Q: What surface does the binder have to cover?

A: A patch of beta strands, neighbouring loops and a little helix on a sodium channel toxin from the scorpion Tityus metuendus. All structures and binding effects described here are inferred by computation, not measured.

Q: Here is the toxin: KKNDYPVDTAKRNCMLDCNVWDDEGYCDNFCKGRKAESGYCYKLKAACYCYGLPDDSPTKTSGRCNPNV

And here is the starting antibody Fv: VH: QVQLVESGGGVVRPGRSLRLSCAASGFNISDYAMNWVRQAPGKGLEWVAYIIPYDNRRYYRDSVKGRFTISRDDSKNTLYLQMNSLRTEDTAVYYCARGLEVISESGLPVAIMDVWGLGTTVTVSS VL: DIVMTQSPLSLSVTPGEPASISCRSSQSLLDPAGLIFLDWYLQKPGHSPQLLIYLASNRFSGVPDRFSGSGSGTEYTLKISRVEAEDVGVYYCMQDFGMPLTFGQGTKLEIK

Predicted structure:
Amino acid sequence: KKNDYPVDTAKRNCMLDCNVWDDEGYCDNFCKGRKAESGYCYKLKAACYCYGLPDDSPTKTSGRCNPNV
Amino acid sequence: QVQLVESGGGVVRPGRSLRLSCAASGFNISDYAMNWVRQAPGKGLEWVAYIIPYDNRRYYRDSVKGRFTISRDDSKNTLYLQMNSLRTEDTAVYYCARGLEVISESGLPVAIMDVWGLGTTVTVSS
Amino acid sequence: DIVMTQSPLSLSVTPGEPASISCRSSQSLLDPAGLIFLDWYLQKPGHSPQLLIYLASNRFSGVPDRFSGSGSGTEYTLKISRVEAEDVGVYYCMQDFGMPLTFGQGTKLEIK
Repeated sequence: KKNDYPVDTAKRNCMLDCNVWDDEGYCDNFCKGRKAESGYCYKLKAACYCYGLPDDSPTKTSGRCNPNV
Repeated sequence: QVQLVESGGGVVRPGRSLRLSCAASGFNISDYAMNWVRQAPGKGLEWVAYIIPYDNRRYYRDSVKGRFTISRDDSKNTLYLQMNSLRTEDTAVYYCARGLEVISESGLPVAIMDVWGLGTTVTVSS
Repeated sequence: DIVMTQSPLSLSVTPGEPASISCRSSQSLLDPAGLIFLDWYLQKPGHSPQLLIYLASNRFSGVPDRFSGSGSGTEYTLKISRVEAEDVGVYYCMQDFGMPLTFGQGTKLEIK
């Protein structure tokens, strides 16, 4: 298991944006859908962070998007 | 050593503009969320805005939205607050603060404001 | 907005004695991952704020161990086991659970 920022593989592997004003469990639900234990909206990156993801989950540790990899 | 130094404060009349600067040293401003927090005379702290790292996205308290713009110039390692249409209630000492990511004991990232500048005073009066 | 309410607003303490400051939030600051989004800051006279405690109970680097934080849900406490002269100033709790970020109104600590 790993903790990290999940990426949207359909959109240049960008971190998953969240609404810092009103997350309403969005990130937690997304993370659980990716088989994580939980998640939340990390306000300093405005990105979802997941706890307990499968080791092979597509994630990024730094940067917002990977435009060409 | 890590340091933040604000400048650009002054005395202006309502409706005018000021631009505050926050020069950073000892770290690259582009790697951190950066905040502006203000303190009116004799009052408590009030968060104003922040800008996230690696990105141009910006977030503001409602009372300044549309009037204030937070920005950064990575080549000068400097954070800015452009304050337009100033009102008397904007009178305050303005602090910039670095948003540091720490990893909690549970392994989750959390944000703290670990380094603050000395502040710059803005007075808006007729 | 999440309202943060501190009590007392002013506290006068004899050096060497304990002090306790309370902070109440208008809603829970506990998220589903078990994080408690409550920080404590000290603003010494004539200085900018400095971080003391984050996530309700974690001391920031360099903060003496006489400072401790506790609480969950909507009730939080900062304790100073033995107040020293350098502890004077205004203490603020702050939440970053919801936007906008909000501070309590402050608790001024003075030496008797």

How are residues and variants described?

A: Numbering runs sequentially along each chain. Antibody residues are marked heavy or light, and the rest belong to the toxin. Each variant is compared with the parent, the best design so far. The starting design has no reliably predicted position on the toxin.

Q: What comes of glutamate in place of heavy Tyr54, leucine in place of light Phe37 and tyrosine in place of light Phe97?

A: Predicted affinity is about the same, so the parent stays. Neither design docks convincingly, which leaves no contacts to interpret.

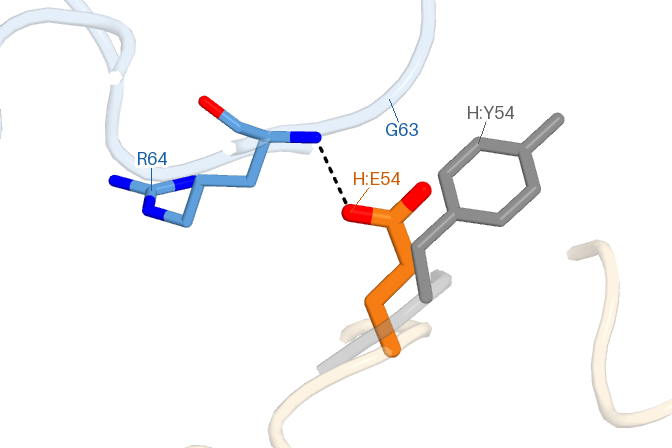
Glutamate in place of heavy Tyr54, near toxin Gly63 and Arg64, with the old side chain gray, the new one orange and toxin residues blue. The close-ups each come from a single predicted structure, whose polar contacts are dashed; the text goes by what most predictions agree on, which may be fewer bonds.

Q: And glycine in place of heavy Ala111?

A: It is expected to hurt and is dropped. Glycine removes a methyl group and may loosen CDR-H3, but the placement is too uncertain to establish a cause.

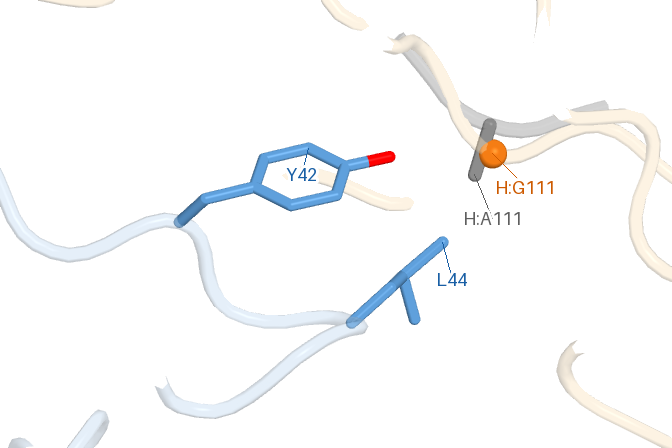
Glycine in place of heavy Ala111, near toxin Tyr42 and Leu44, with the old binder overlaid on the new pose.

Q: What about serine in place of heavy Gly99, with arginine in place of heavy Ser106?

A: The modelled interaction gets stronger, and this becomes the parent. A defined pose emerges, with heavy Ser99 against toxin Leu44 and heavy Arg106 against toxin Tyr51. Serine may steady CDR-H3, and arginine's long side chain suits an aromatic surface, but their contributions cannot be separated.

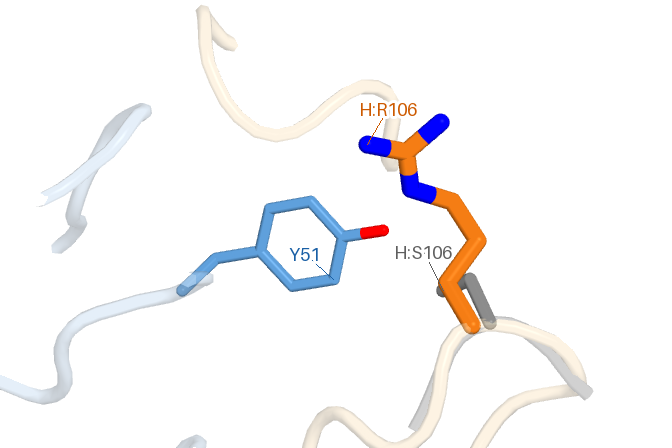
Arginine in place of heavy Ser106, beside toxin Tyr51.

Q: Phenylalanine in place of heavy Ala33, with tryptophan in place of light Asp96?

A: The pair is predicted to be tolerated, without gain, and is not kept. Heavy position 33 meets toxin Leu44 either way, while the tryptophan turns a glancing contact with toxin Lys43 into packing. Heavy Pro53 and Glu101 gain contacts, but heavy Tyr50 loses a hydrogen bond and heavy Ile52 its packing, so the effects may cancel.

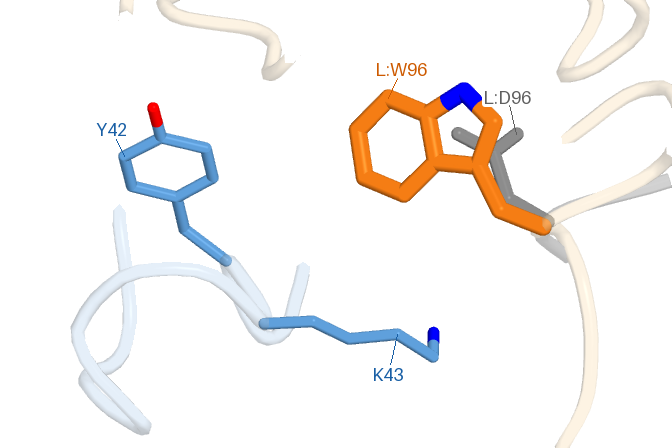
Tryptophan in place of light Asp96, near toxin Tyr42 and Lys43.

Q: How does phenylalanine in place of heavy Ile52 fare?

A: Predicted affinity decreases sharply, so isoleucine stays. In the parent, this CDR-H2 residue rests on toxin Leu44 and Lys45; with phenylalanine, no dependable pose remains. The rigid ring is probably too bulky for that space.

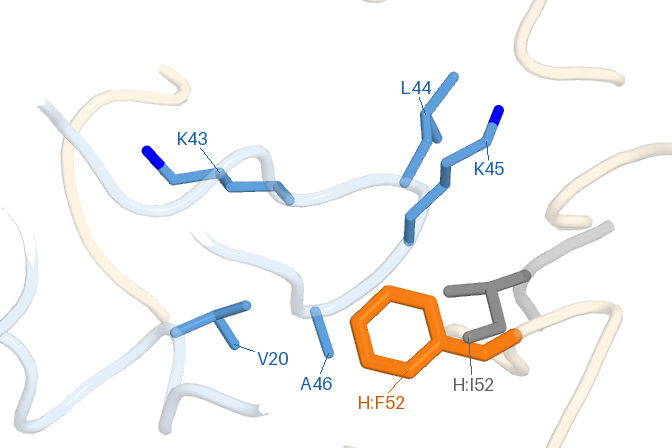
Phenylalanine in place of heavy Ile52, near toxin Leu44, Lys45 and Ala46.

Q: Valine in place of light Met99?

A: The modelled interaction gets weaker, and the parent stands. Methionine reaches from CDR-L3 to toxin Val20, Trp21 and Lys43, whereas valine reaches only Trp21. Heavy Tyr50 and Arg57 also lose hydrogen bonds to the toxin backbone, and new contacts with toxin Ala46 and Arg64 apparently fail to compensate.

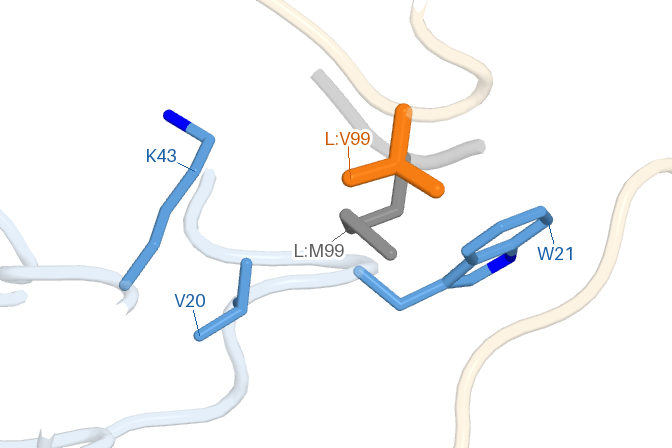
Valine in place of light Met99, near toxin Val20, Trp21 and Lys43.

Q: What about methionine in place of light Phe37?

A: It is level by the score and is not adopted. Both side chains lie against toxin Tyr40, and nearby CDR-L1 residues pick up contacts. This suggests that the packing here does not require a ring.

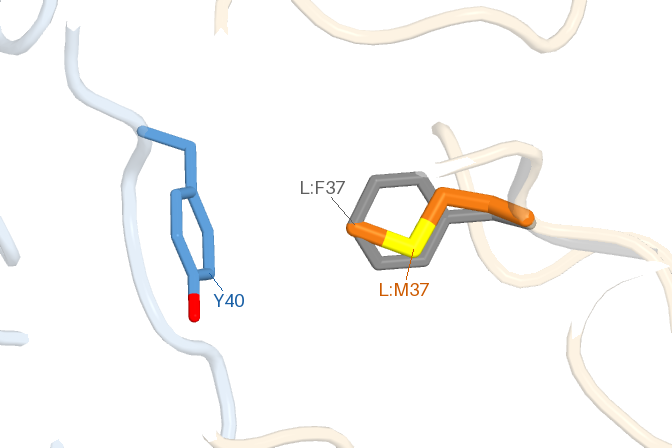
Methionine in place of light Phe37, beside toxin Tyr40.

Q: What follows from valine in place of heavy Ile29, aspartate in place of heavy Tyr54 and proline in place of light Ala33?

A: Predicted affinity increases, and all three carry forward. Heavy Asp54 forms a salt bridge with toxin Lys45, where tyrosine has no lasting contact. Light Pro33 extends alanine's contact with toxin Tyr40 along the strand to Gly39 and Ser38. Heavy position 29 stays off the interface, and heavy Arg57 loses a hydrogen bond. Charge pairing and broader packing are both plausible causes, though neither is isolated.

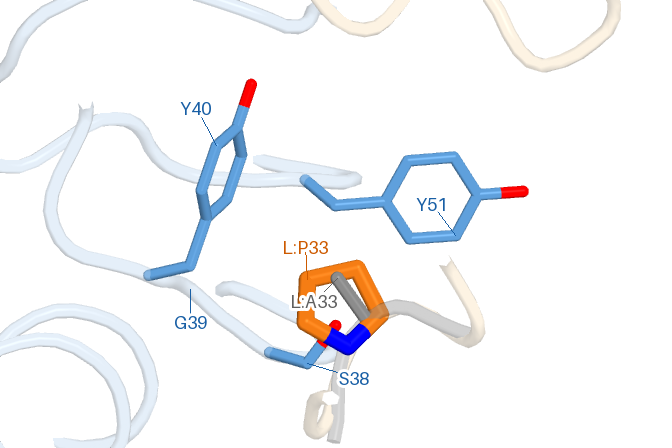
Proline in place of light Ala33, near toxin Ser38, Gly39, Tyr40 and Tyr51.

Q: Serine in place of light Pro32, tyrosine in place of light Phe97 and arginine in place of light Gly98?

A: The modelled interaction hardly changes, so the parent remains. Serine adds a hydrogen bond to toxin Asp28, which proline only leans on, but light position 97 loses its backbone hydrogen bond to toxin Lys43. Light Asp96 pairs with that lysine instead, while the arginine merely skims the toxin from Val20 to Glu24.

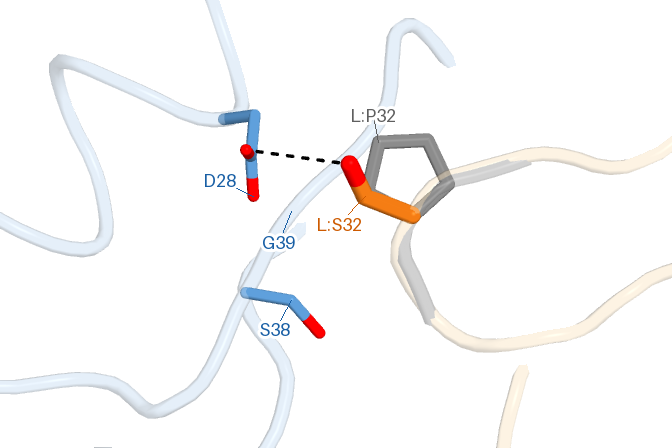
Serine in place of light Pro32, near toxin Asp28, Ser38 and Gly39.

Q: And aspartate in place of heavy Leu108, tryptophan in place of light Asp31 and leucine in place of light Pro100?

A: The combination is predicted to be severely damaging and is discarded. In the parent, heavy Leu108 nestles among toxin Tyr40, Tyr49 and Tyr51, light Asp31 grazes Tyr40, and light Pro100 meets Trp21. The variant has no settled pose. Burying a charge among rings, crowding CDR-L1 or reshaping CDR-L3 could each be responsible.

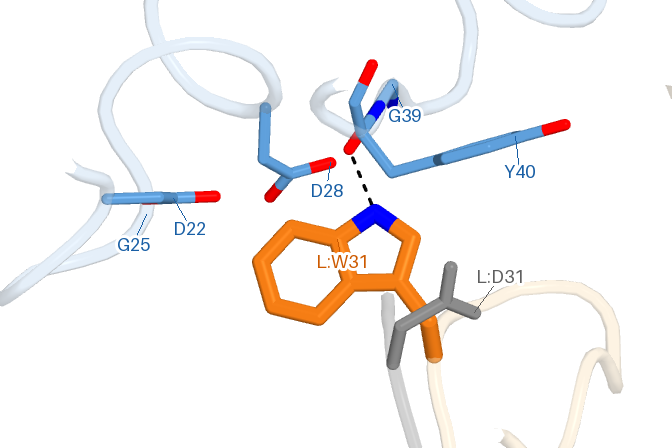
Tryptophan in place of light Asp31, near toxin Asp22, Asp28 and Tyr40.

Q: Valine in place of heavy Tyr59?

A: Predicted affinity holds steady, and tyrosine is retained. Valine touches the same toxin residues, Val20 and Trp21, so a smaller hydrophobic group seems sufficient at this CDR-H2 position.

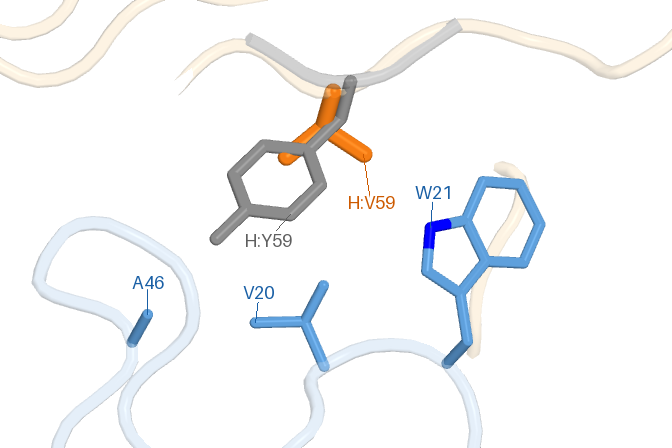
Valine in place of heavy Tyr59, near toxin Val20, Trp21 and Ala46.

Q: What of methionine in place of heavy Tyr59, with tyrosine in place of light Pro33?

A: This variant is far inferior by the score and is set aside. It cannot be placed reliably on the toxin. Since heavy position 59 accepts valine, suspicion falls on the large tyrosine, introduced where proline fits against toxin Ser38 through Tyr40. Methionine is not tested alone, however.

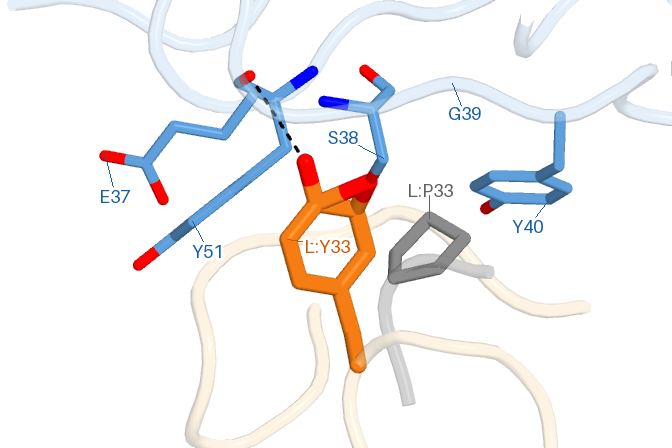
Tyrosine in place of light Pro33, near toxin Ser38, Gly39 and Tyr40.

Q: Tyrosine in place of light Phe97, on its own?

A: It is predicted to be tolerated, but does not displace the parent. Both residues hydrogen-bond to toxin Lys43 through their backbone, which may explain why an added hydroxyl matters little.

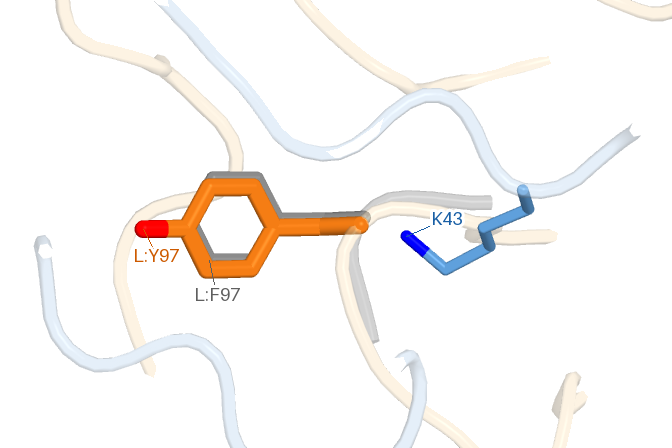
Tyrosine in place of light Phe97, beside toxin Lys43.

Q: Asparagine in place of light Asp31?

A: This replacement is expected to help and joins the parent. Aspartate only brushes toxin Tyr40, whereas asparagine settles against it, and light Pro33 now also reaches toxin Tyr51. A neutral amide of similar size probably sheds water more easily beside an aromatic ring than a carboxylate does.

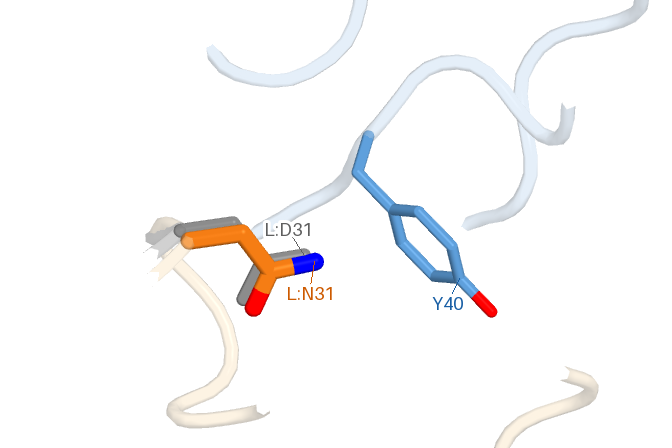
Asparagine in place of light Asp31, beside toxin Tyr40.

Q: How about tyrosine in place of light Phe97, with arginine in place of light Gly98?

A: There is no clear change in predicted affinity, and neither is kept. Glycine scarcely reaches toxin Lys43, while arginine lies on toxin Trp21 and forms salt bridges with Asp22 and Asp23. However, light positions 96 and 97 lose their backbone hydrogen bonds to Lys43, which may offset the new charge pairs.

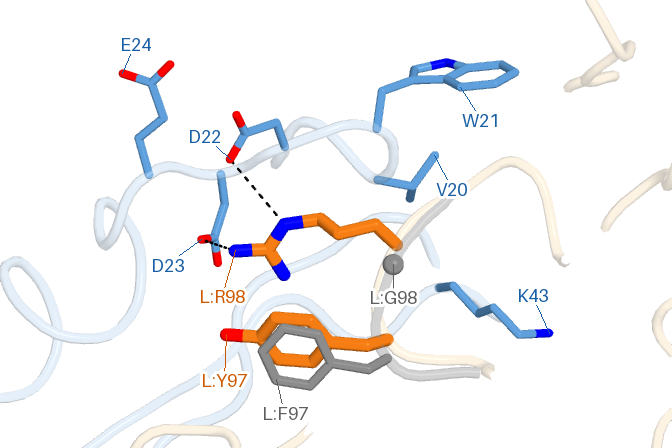
Arginine in place of light Gly98 and tyrosine in place of light Phe97, near toxin Trp21, Asp22, Asp23 and Lys43.

Q: Glycine in place of heavy Ala111, with arginine in place of light Gly98?

A: The two designs are comparable by the score, so the parent stays. Alanine's packing on toxin Leu44 fades to a faint touch, and the arginine makes only passing contact with the toxin's acidic stretch. A new salt bridge from light Asp96 to toxin Lys43 may balance the backbone hydrogen bonds lost there.

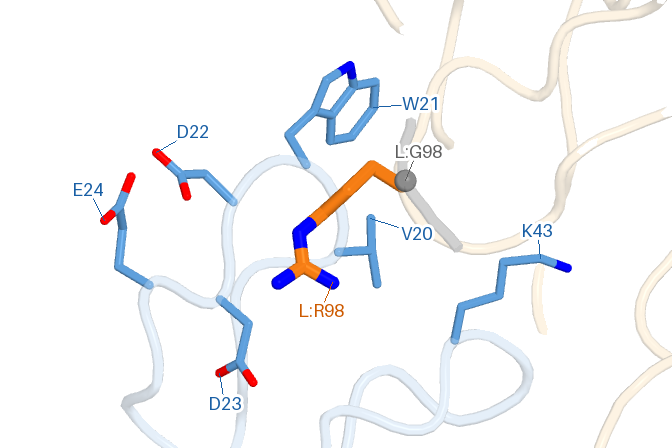
Arginine in place of light Gly98, near toxin Val20 through Glu24 and Lys43.

Q: Methionine in place of heavy Ile52, phenylalanine in place of heavy Val110 and isoleucine in place of light Met99?

A: Predicted affinity decreases, and the set is dropped. Local packing does not explain it: methionine adds toxin Ala46 to the old contacts, phenylalanine stays marginal at toxin Tyr42, and isoleucine keeps the same partners. The cost may lie in the salt bridges lost from heavy Asp54 to toxin Lys45 and from heavy Asp55 to toxin Arg64.

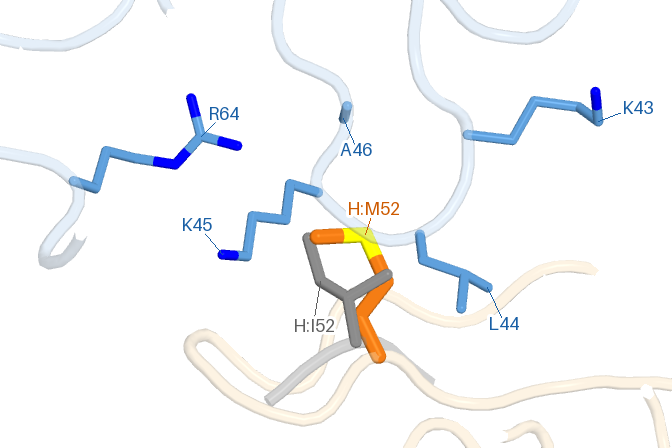
Methionine in place of heavy Ile52, near toxin Leu44, Lys45, Ala46 and Arg64.

Q: Asparagine in place of heavy Tyr59, with isoleucine in place of heavy Pro109?

A: The modelled interaction probably gets weaker, and the parent is retained. Asparagine trades contact with toxin Val20 for packing and a hydrogen bond at Trp21. Isoleucine keeps proline's contacts with toxin Tyr40, Tyr42 and Tyr49 and adds Tyr5. Yet heavy Trp47, Ser99 and Leu108 each lose some packing, perhaps because the loops shift.

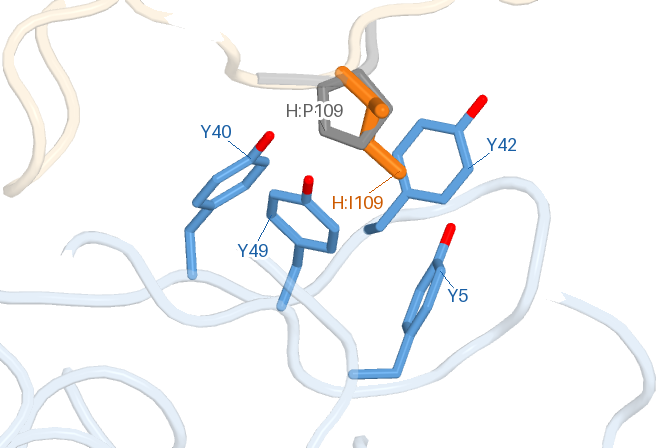
Isoleucine in place of heavy Pro109, near toxin Tyr5, Tyr40, Tyr42 and Tyr49.

Q: And tryptophan in place of light Asp96, on its own?

A: It is predicted to be slightly advantageous and is kept. Aspartate's backbone hydrogen bond to toxin Lys43 gives way to packing against Lys43 and Leu44, whose hydrocarbon portions plausibly suit the broad indole. The earlier variant containing this replacement shows no gain, but it also carries heavy Phe33 and has a different parent.

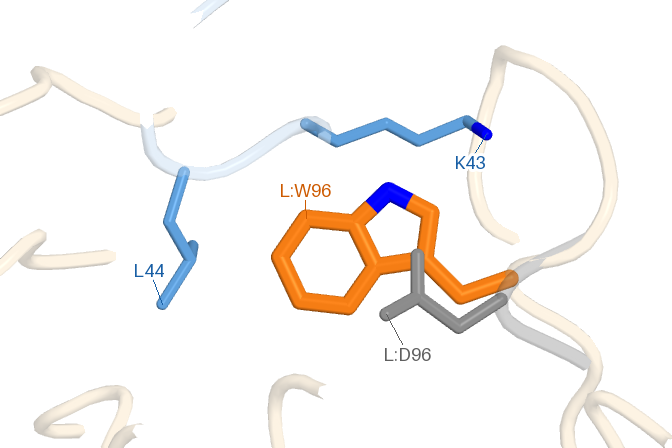
Tryptophan in place of light Asp96, beside toxin Lys43 and Leu44.

Q: Which design is best overall?

A: That variant, with this sequence: VH: QVQLVESGGGVVRPGRSLRLSCAASGFNVSDYAMNWVRQAPGKGLEWVAYIIPDDNRRYYRDSVKGRFTISRDDSKNTLYLQMNSLRTEDTAVYYCARSLEVISERGLPVAIMDVWGLGTTVTVSS VL: DIVMTQSPLSLSVTPGEPASISCRSSQSLLNPPGLIFLDWYLQKPGHSPQLLIYLASNRFSGVPDRFSGSGSGTEYTLKISRVEAEDVGVYYCMQWFGMPLTFGQGTKLEIK

It carries heavy Val29, Asp54, Ser99 and Arg106, and light Asn31, Pro33 and Trp96. It is far superior to the start by the score, and its interface is predicted with confidence.

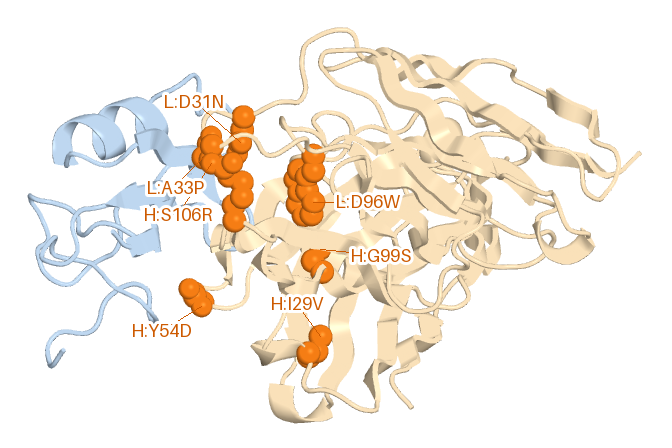
The final complex, with the toxin pale blue, the binder pale orange and side chains that differ from the start as orange spheres.

Q: So what does this toxin want from a binder?

A: The predictions favor close, mostly uncharged packing on its strand tyrosines. Heavy Leu108 and Pro109 together cover toxin Tyr40, Tyr42, Tyr49 and Tyr51, while heavy Glu101 and Arg106 add hydrogen bonds. Around toxin Tyr40, they favor a neutral amide at light 31, compact proline at light 33 and a hydrophobic group at light 37.

At the toxin loop from Lys43 to Lys45, the favored arrangement has isoleucine at heavy 52, small side chains at heavy 99 and 111, a hydrogen bond from heavy Tyr50 and, by a narrow margin, tryptophan at light 96. The long light Met99 spans from this loop to toxin Val20 and Trp21. Opposite charges complete the interface: heavy Asp54, Asp55 and Arg57 pair with toxin Lys45, Arg64 and Asp17, respectively.

The predictions argue against phenylalanine at heavy 52 and valine at light 99. Judging only from combined replacements, they also discourage large rings at light 31 or 33, a charge at heavy 108 and losing proline at light 100. Extra contacts, such as those from arginine at light 98, bring no predicted gain when existing ones are given up for them.